The target is a PPOX class F420-dependent enzyme from Nocardia.

Target sequence: MLWWDASTVRVTRSVASGPWPTVAHLVIPIDRGQLAFRLSSGSSEARQLARDPRVIVQAGDWRGRPAVGSRQHQGVAEVVHAGPLFDKITAGLELKYGMRLGLAELYHRMALGSAPYGDLAVVVTVHETALMPPVG

Starting minibinder sequence: DKVIEDFYEYLAKKYGEDFAKTAREFMEAIKEIFTGEELDPGIDPVEYLVEKFGKAEFLYLYNLLLREARELFDN

This is the structural model for those sequences.
Amino acid sequence: MLWWDASTVRVTRSVASGPWPTVAHLVIPIDRGQLAFRLSSGSSEARQLARDPRVIVQAGDWRGRPAVGSRQHQGVAEVVHAGPLFDKITAGLELKYGMRLGLAELYHRMALGSAPYGDLAVVVTVHETALMPPVG
Amino acid sequence: DKVIEDFYEYLAKKYGEDFAKTAREFMEAIKEIFTGEELDPGIDPVEYLVEKFGKAEFLYLYNLLLREARELFDN
């Protein structure tokens, strides 16, 4: 999967019970087998990933629905605070998305107001595909 | 919702009711891109908004609203 070509990444967190929450983010590739996105330090997602870094990731469209032909992958998230890696991720997002990054910010502020926008980053190390293709 | 309505009230006080109504239309179009069922999921958000509002109006609203939202909610 070429993350540069994906509109978003769907990130599903592992929680103890109930339906697992999925949130879509603007995404870039960062290194071999790694993707990155930003989120709000005020979000429940940020707190949950700090406690349990296991995720399922999948390429998504602009609405955060599964992209056509995409597959789910297991991964391990690492929270990244301000610093050189955060700046690299921010620059990559700006390069890939341009003004679309500001549209996403406006959408975020419509829902969350004073919550910081994009002040934390997350790097996901993507493992091999966890799902087997259907036997045809 | 309360957060977005506070933003529109702020804009109405600063720029007038007609501008606040225009800003609301712009923000609703953004919401439709990310949540609506009628739009093609592959539609580029910037291209859609430029077609809907025109390039000059899009650039004006985009830059102004982004600045004002940051000023209101980050301070």

Nothing here is measured in the lab: all structures and effects on binding are computed predictions.

## Step 1: Phe34, Leu39 and Asp44

Mutating the binder's Phe34 to Tyr, Leu39 to Gln and Asp44 to Glu gives a design predicted to bind worse than the start. Phe34, on helix 2, sits against the target's Trp62, Leu103, Ala104 and Tyr107. Tyrosine keeps only Tyr107, perhaps because its hydroxyl suits this nonpolar patch poorly. In the binder's loop, Gln39 loses a backbone hydrogen bond to target Arg63, while Glu44 preserves the salt bridge to target Arg100.

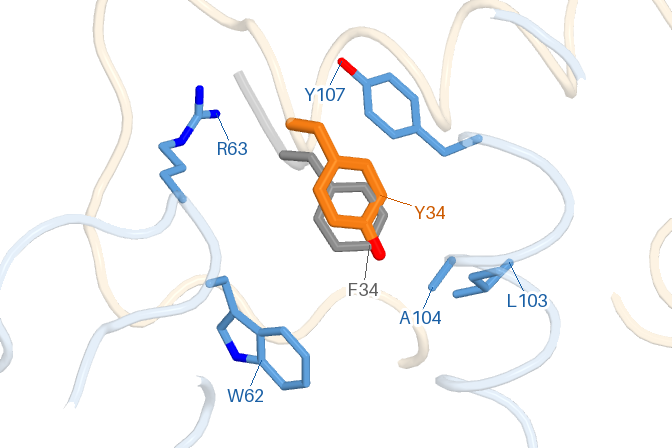
Phe34 to Tyr, with the old side chain in gray, the new one in orange, and target Trp62, Arg63, Leu103, Ala104 and Tyr107 in blue. In every panel, a dashed line is a polar contact in that particular model; the text goes by what most predictions agree on, which may be fewer bonds.

## Step 2: Phe34, Tyr62 and Leu66

With Phe34 to Val, Tyr62 to Ile and Leu66 to Lys, the binder is predicted to bind far worse. Originally, Tyr62 on helix 4 hydrogen-bonds to the backbone of target Met99 and, with Leu66, covers the target helix around Gly102. The mutant cannot be placed reliably, so its contacts are unknown. Shrinking two aromatics and adding a charge may disrupt the hydrophobic center of the interface.

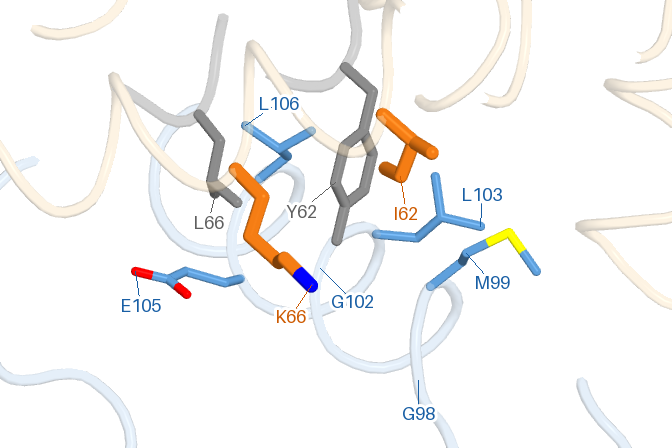
Tyr62 to Ile and Leu66 to Lys, with target Met99, Gly102, Leu103, Glu105 and Leu106.

## Step 3: Leu39 and Arg70

Leu39 to Ala and Arg70 to Glu leave predicted binding about the same, and the start remains the best design so far. On helix 4, a salt bridge to target Glu105 becomes a pairing of like charges, but position 70 no longer puts a positive charge near target Arg109. Ala39 loses the backbone bond to target Arg63, which the binder's Glu32 and Ile33 now engage. These gains and losses may cancel.

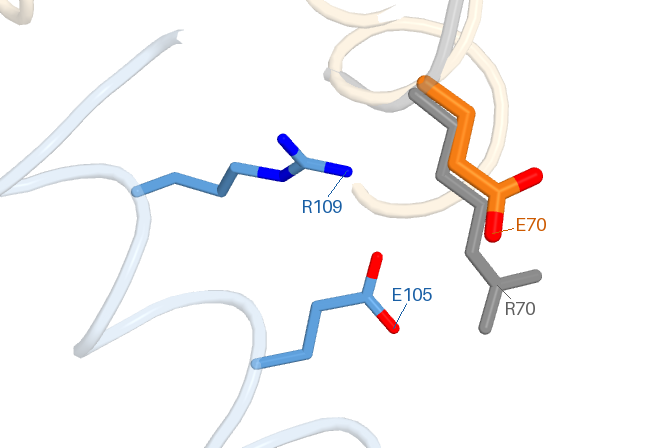
Arg70 to Glu beside target Glu105 and Arg109.

## Step 4: Asp44 and Asp74

A design with Asp44 to Thr and Asp74 to Glu is predicted to bind far worse. The aspartates form salt bridges with target Arg100 and Arg109, respectively, and both bridges disappear, even though Glu74 keeps its charge. This suggests that the acid's reach matters, although neither mutation is tested alone.

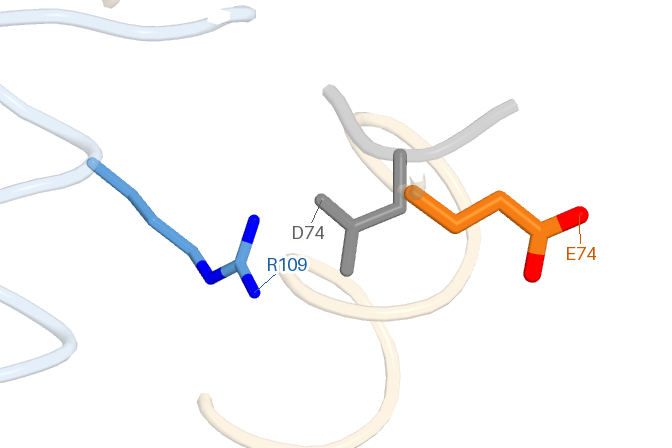
Asp74 to Glu beside target Arg109.

## Step 5: Pro41 and Phe58

Pro41 to Phe comes with Phe58 to Tyr, and the result is predicted to bind worse. Pro41, in the loop, rests on target Asp61, which phenylalanine only grazes. On helix 4, Tyr58 meets target Met99 as Phe58 does. Proline's rigid ring may help shape the loop, but a cost from the new hydroxyl cannot be excluded.

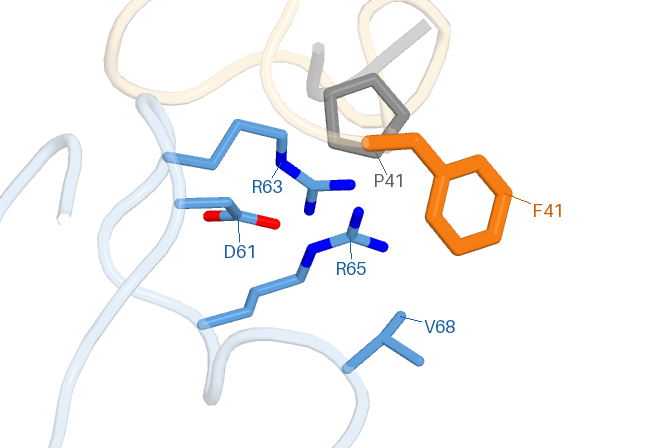
Pro41 to Phe, with target Asp61, Arg63, Arg65 and Val68.

## Step 6: Leu39 and Arg70

After Leu39 to Phe and Arg70 to Lys, the binder is predicted to bind worse. Lysine stays positive but does not keep the salt bridge to target Glu105. Target Arg63 loses its backbone partner at binder position 39 and gains Thr35. Step 3 tolerates similar losses, so these contacts do not readily explain the result.

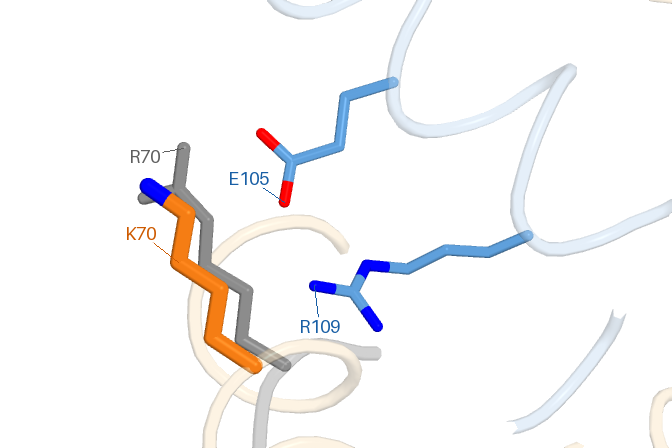
Arg70 to Lys near target Glu105 and Arg109.

## Step 7: Glu32, Tyr62 and Ala69

Together, Glu32 to Trp, Tyr62 to Trp and Ala69 to Tyr make predicted binding far worse. Position 32 stays at the margin, Trp62 in the binder keeps the tyrosine's contacts, and Tyr69 adds packing and a hydrogen bond at target Arg109. Nearby, Arg70 and Phe73 lose packing against target Glu105 and Gly113, respectively. The added bulk may displace helix 4, though the contacts hardly account for so large a drop.

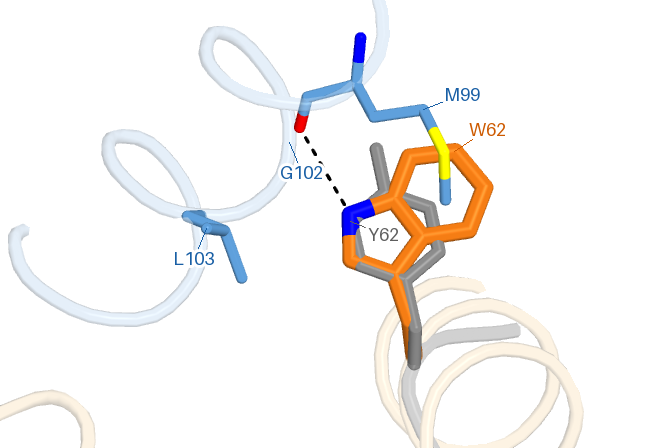
Tyr62 to Trp, with target Met99, Gly102 and Leu103.

## Step 8: Arg70 and Asp74

The variant carrying Arg70 to Met and Asp74 to Phe is predicted to bind worse. Helix 4 loses its salt bridges to target Glu105 and Arg109. Phe74 lies against that arginine instead, but nonpolar contact seems a poor substitute for charge pairing here.

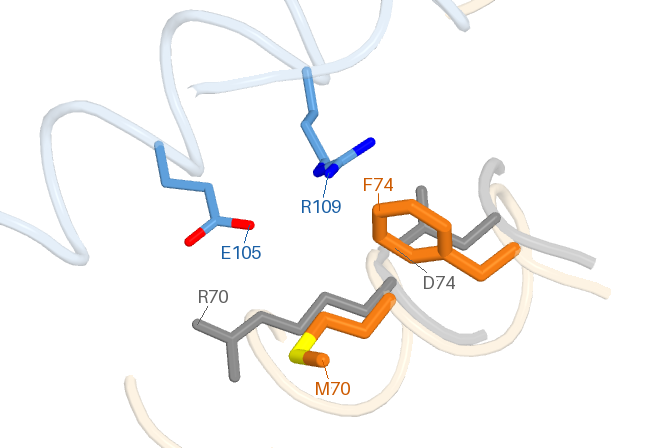
Arg70 to Met and Asp74 to Phe, with target Glu105 and Arg109.

## Step 9: Pro45, Leu49 and Leu66

Pro45 to Met, Leu49 to Val and Leu66 to Gln yield a design predicted to bind far worse. At the start, Pro45 and Leu49 on helix 3 touch target Trp62 and Leu103, respectively, while Leu66 covers target Gly102, Glu105 and Leu106. The mutant has no trustworthy bound structure. As in step 2, a polar residue at position 66 is a plausible cause, but it is never isolated.

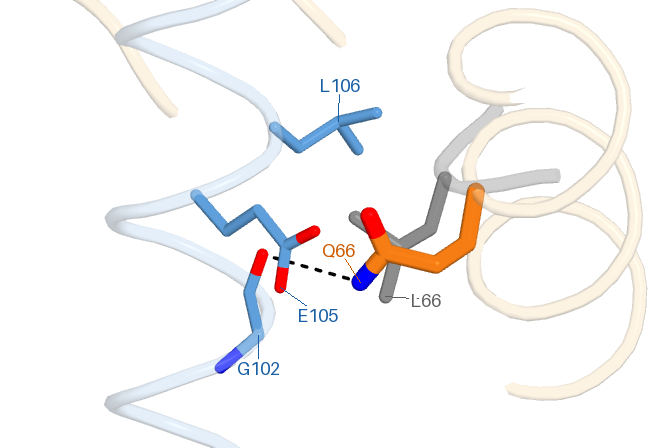
Leu66 to Gln, with target Gly102, Glu105 and Leu106.

## Step 10: Arg70 and Phe73

With Arg70 to Asn and Phe73 to Ser, predicted binding is worse. Both new residues hydrogen-bond to target Arg109, which loses its salt bridge to the binder's Asp74. The bridge to target Glu105 also goes, as does Phe73's packing on target Gly113 and Ser114. The new bonds apparently do not repay these losses.

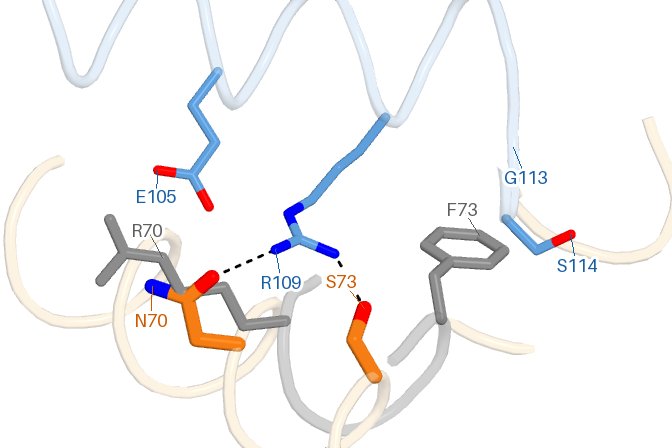
Arg70 to Asn and Phe73 to Ser, with target Glu105, Arg109, Gly113 and Ser114.

## Step 11: Leu39, Pro45 and Asp74

This step combines Leu39 to Gln, Pro45 to Met and Asp74 to Val, and the design is predicted to bind worse. Met45 keeps proline's contact with target Trp62 and also reaches target Arg100 and Leu103. However, Gln39 drops the backbone bond to target Arg63, and Val74 cannot pair with target Arg109. The missing salt bridge may outweigh the extra packing.

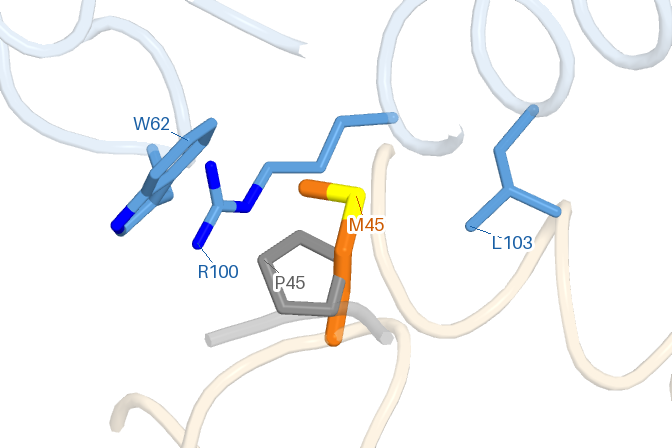
Pro45 to Met, with target Trp62, Arg100 and Leu103.

## Step 12: Asp1, Val3 and Thr35

With Asp1 to Ser, Val3 to Ile and Thr35 to Ala, the binder is predicted to bind better. On helix 1, Val3 only brushes the target, whereas the larger isoleucine settles against target Leu112 and Gly113. Ser1 comes faintly into contact with target Met110, and Ala35 retains threonine's contact with target Tyr107. Ile3's packing may help, though its share is unknown. All three mutations carry forward in the best design so far.

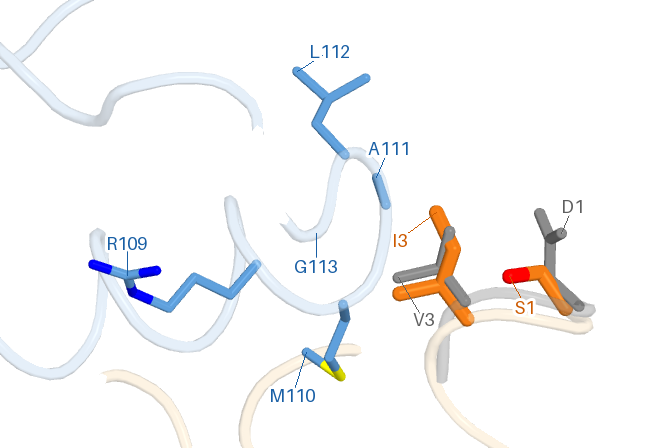
Val3 to Ile and Asp1 to Ser beside the target stretch from Arg109 to Gly113.

## Step 13: Lys31 and Phe34

Adding Lys31 to Trp and Phe34 to Val produces a variant predicted to bind worse than the step 12 design. Trp31 leans on target Tyr107, which lysine only skims, while Ala35 loses that contact. Val34 keeps target Tyr107 but lets go of Trp62, Leu103 and Ala104. This echoes step 1 and suggests that the patch favors a large, wholly nonpolar ring.

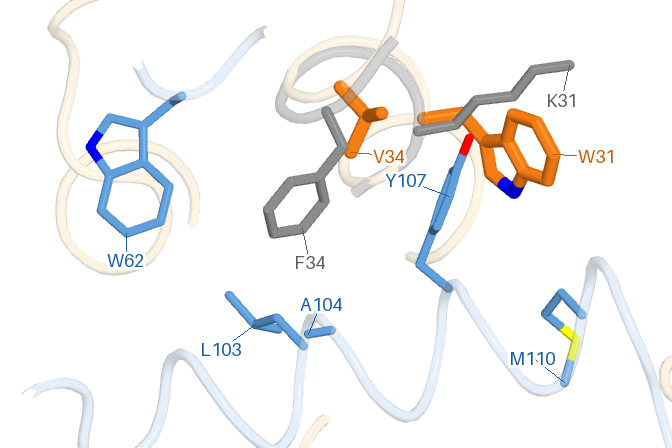
Phe34 to Val and Lys31 to Trp, with target Trp62, Leu103, Ala104, Tyr107 and Met110.

## Step 14: Ile33 and Ala69

Ile33 to Ala and Ala69 to Gly give a design predicted to bind better. Neither original residue makes much contact, nor does Gly69, but Ala33 on helix 2 bonds through its backbone to target Arg63. In the binder's loop, Glu37 gains a backbone bond to target Arg65 and Leu39 packs against target Arg63. Some contacts go, including Gly36's bond to target Arg63 and Ile3's packing on target Leu112. Smaller side chains may let the binder seat differently. Both mutations join the best design so far.

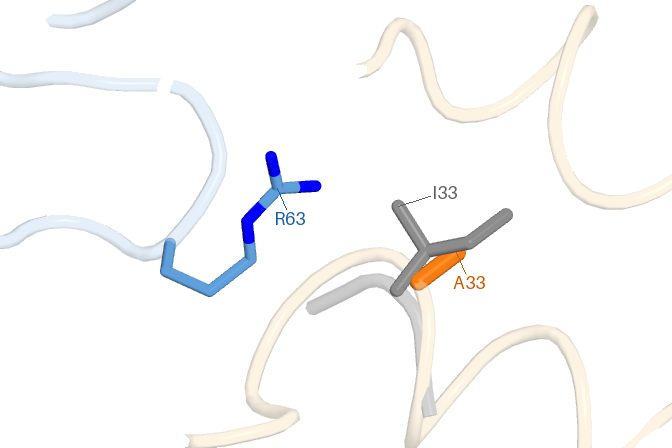
Ile33 to Ala beside target Arg63.

## Step 15: Glu37 and Gly69

After Glu37 to Asp and Gly69 to Pro, the binder is predicted to bind worse than the step 14 design. Asp37 loses the backbone bond to target Arg65, and Pro69 makes no lasting contact. Leu65 and Leu66 gain backbone bonds to target Arg109, while helix 1 loses packing on target Met110 and Gly113. Proline lacks the amide hydrogen a helix relies on and may distort helix 4.

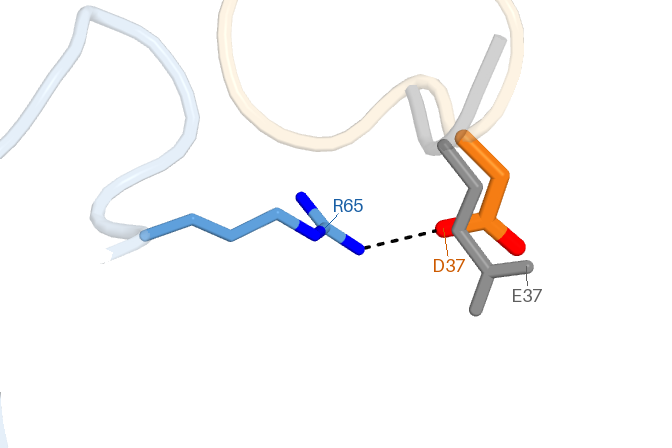
Glu37 to Asp beside target Arg65.

## Step 16: Gly69 and Phe73

Pairing Gly69 to Glu with Phe73 to Asp makes predicted binding worse. Both acids form salt bridges with target Arg109, and Glu69 adds packing, but it also sits near the negative target Glu105. Phe73's cover of target Gly113 and Ser114 is gone, as are some backbone bonds from the binder's loop to target Arg63 and Arg65. Repulsion and lost contacts probably outweigh the new bridges.

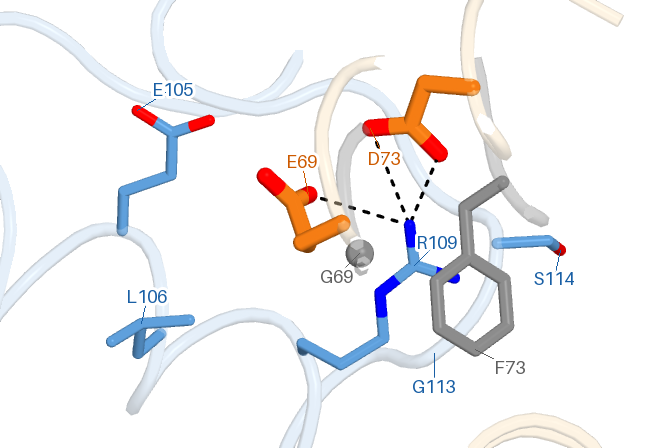
Gly69 to Glu and Phe73 to Asp, with target Glu105, Leu106, Arg109, Gly113 and Ser114.

## The resulting design

The step 14 design is the best overall. It carries Asp1 to Ser, Val3 to Ile, Ile33 to Ala, Thr35 to Ala and Ala69 to Gly, and is predicted to bind far better than the start, with a confidently modelled interface.

Final sequence: SKIIEDFYEYLAKKYGEDFAKTAREFMEAIKEAFAGEELDPGIDPVEYLVEKFGKAEFLYLYNLLLREGRELFDN

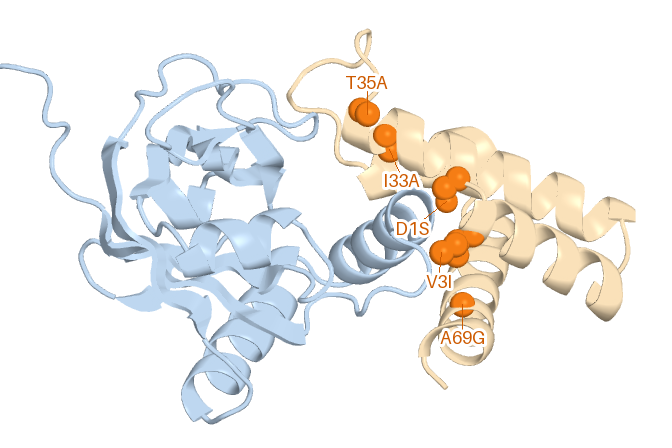
The final complex, with the target in pale blue, the binder in pale orange and side chains that differ from the start as orange spheres.

## What this target wants

The predictions favor hydrophobic cover for the target helix from Met99 to Met110. The binder supplies a nonpolar ring at Phe34, a hydrogen-bonding aromatic at Tyr62 and an aliphatic side chain at Leu66, surrounded by Met27, Ile30, Val46, Leu49 and Phe58. Ile3 and Phe73 extend the cover to target Gly113.

Around this center, the predictions favor short acids at binder positions 44 and 74, facing target Arg100 and Arg109, and a loop that keeps Pro41 and offers its backbone to target Arg63 and Arg65. Small residues at binder positions 33, 35 and 69 fare well, and Arg70's salt bridge appears dispensable in at least one setting.

Because mutations always come in groups, these preferences are inferences. They argue against replacing Phe34 or either aspartate, putting polar residues at 66 or 73, and placing bulk, acid or proline at 69. Extra contacts with target Arg109 do not improve predicted binding when they cost established packing or salt bridges.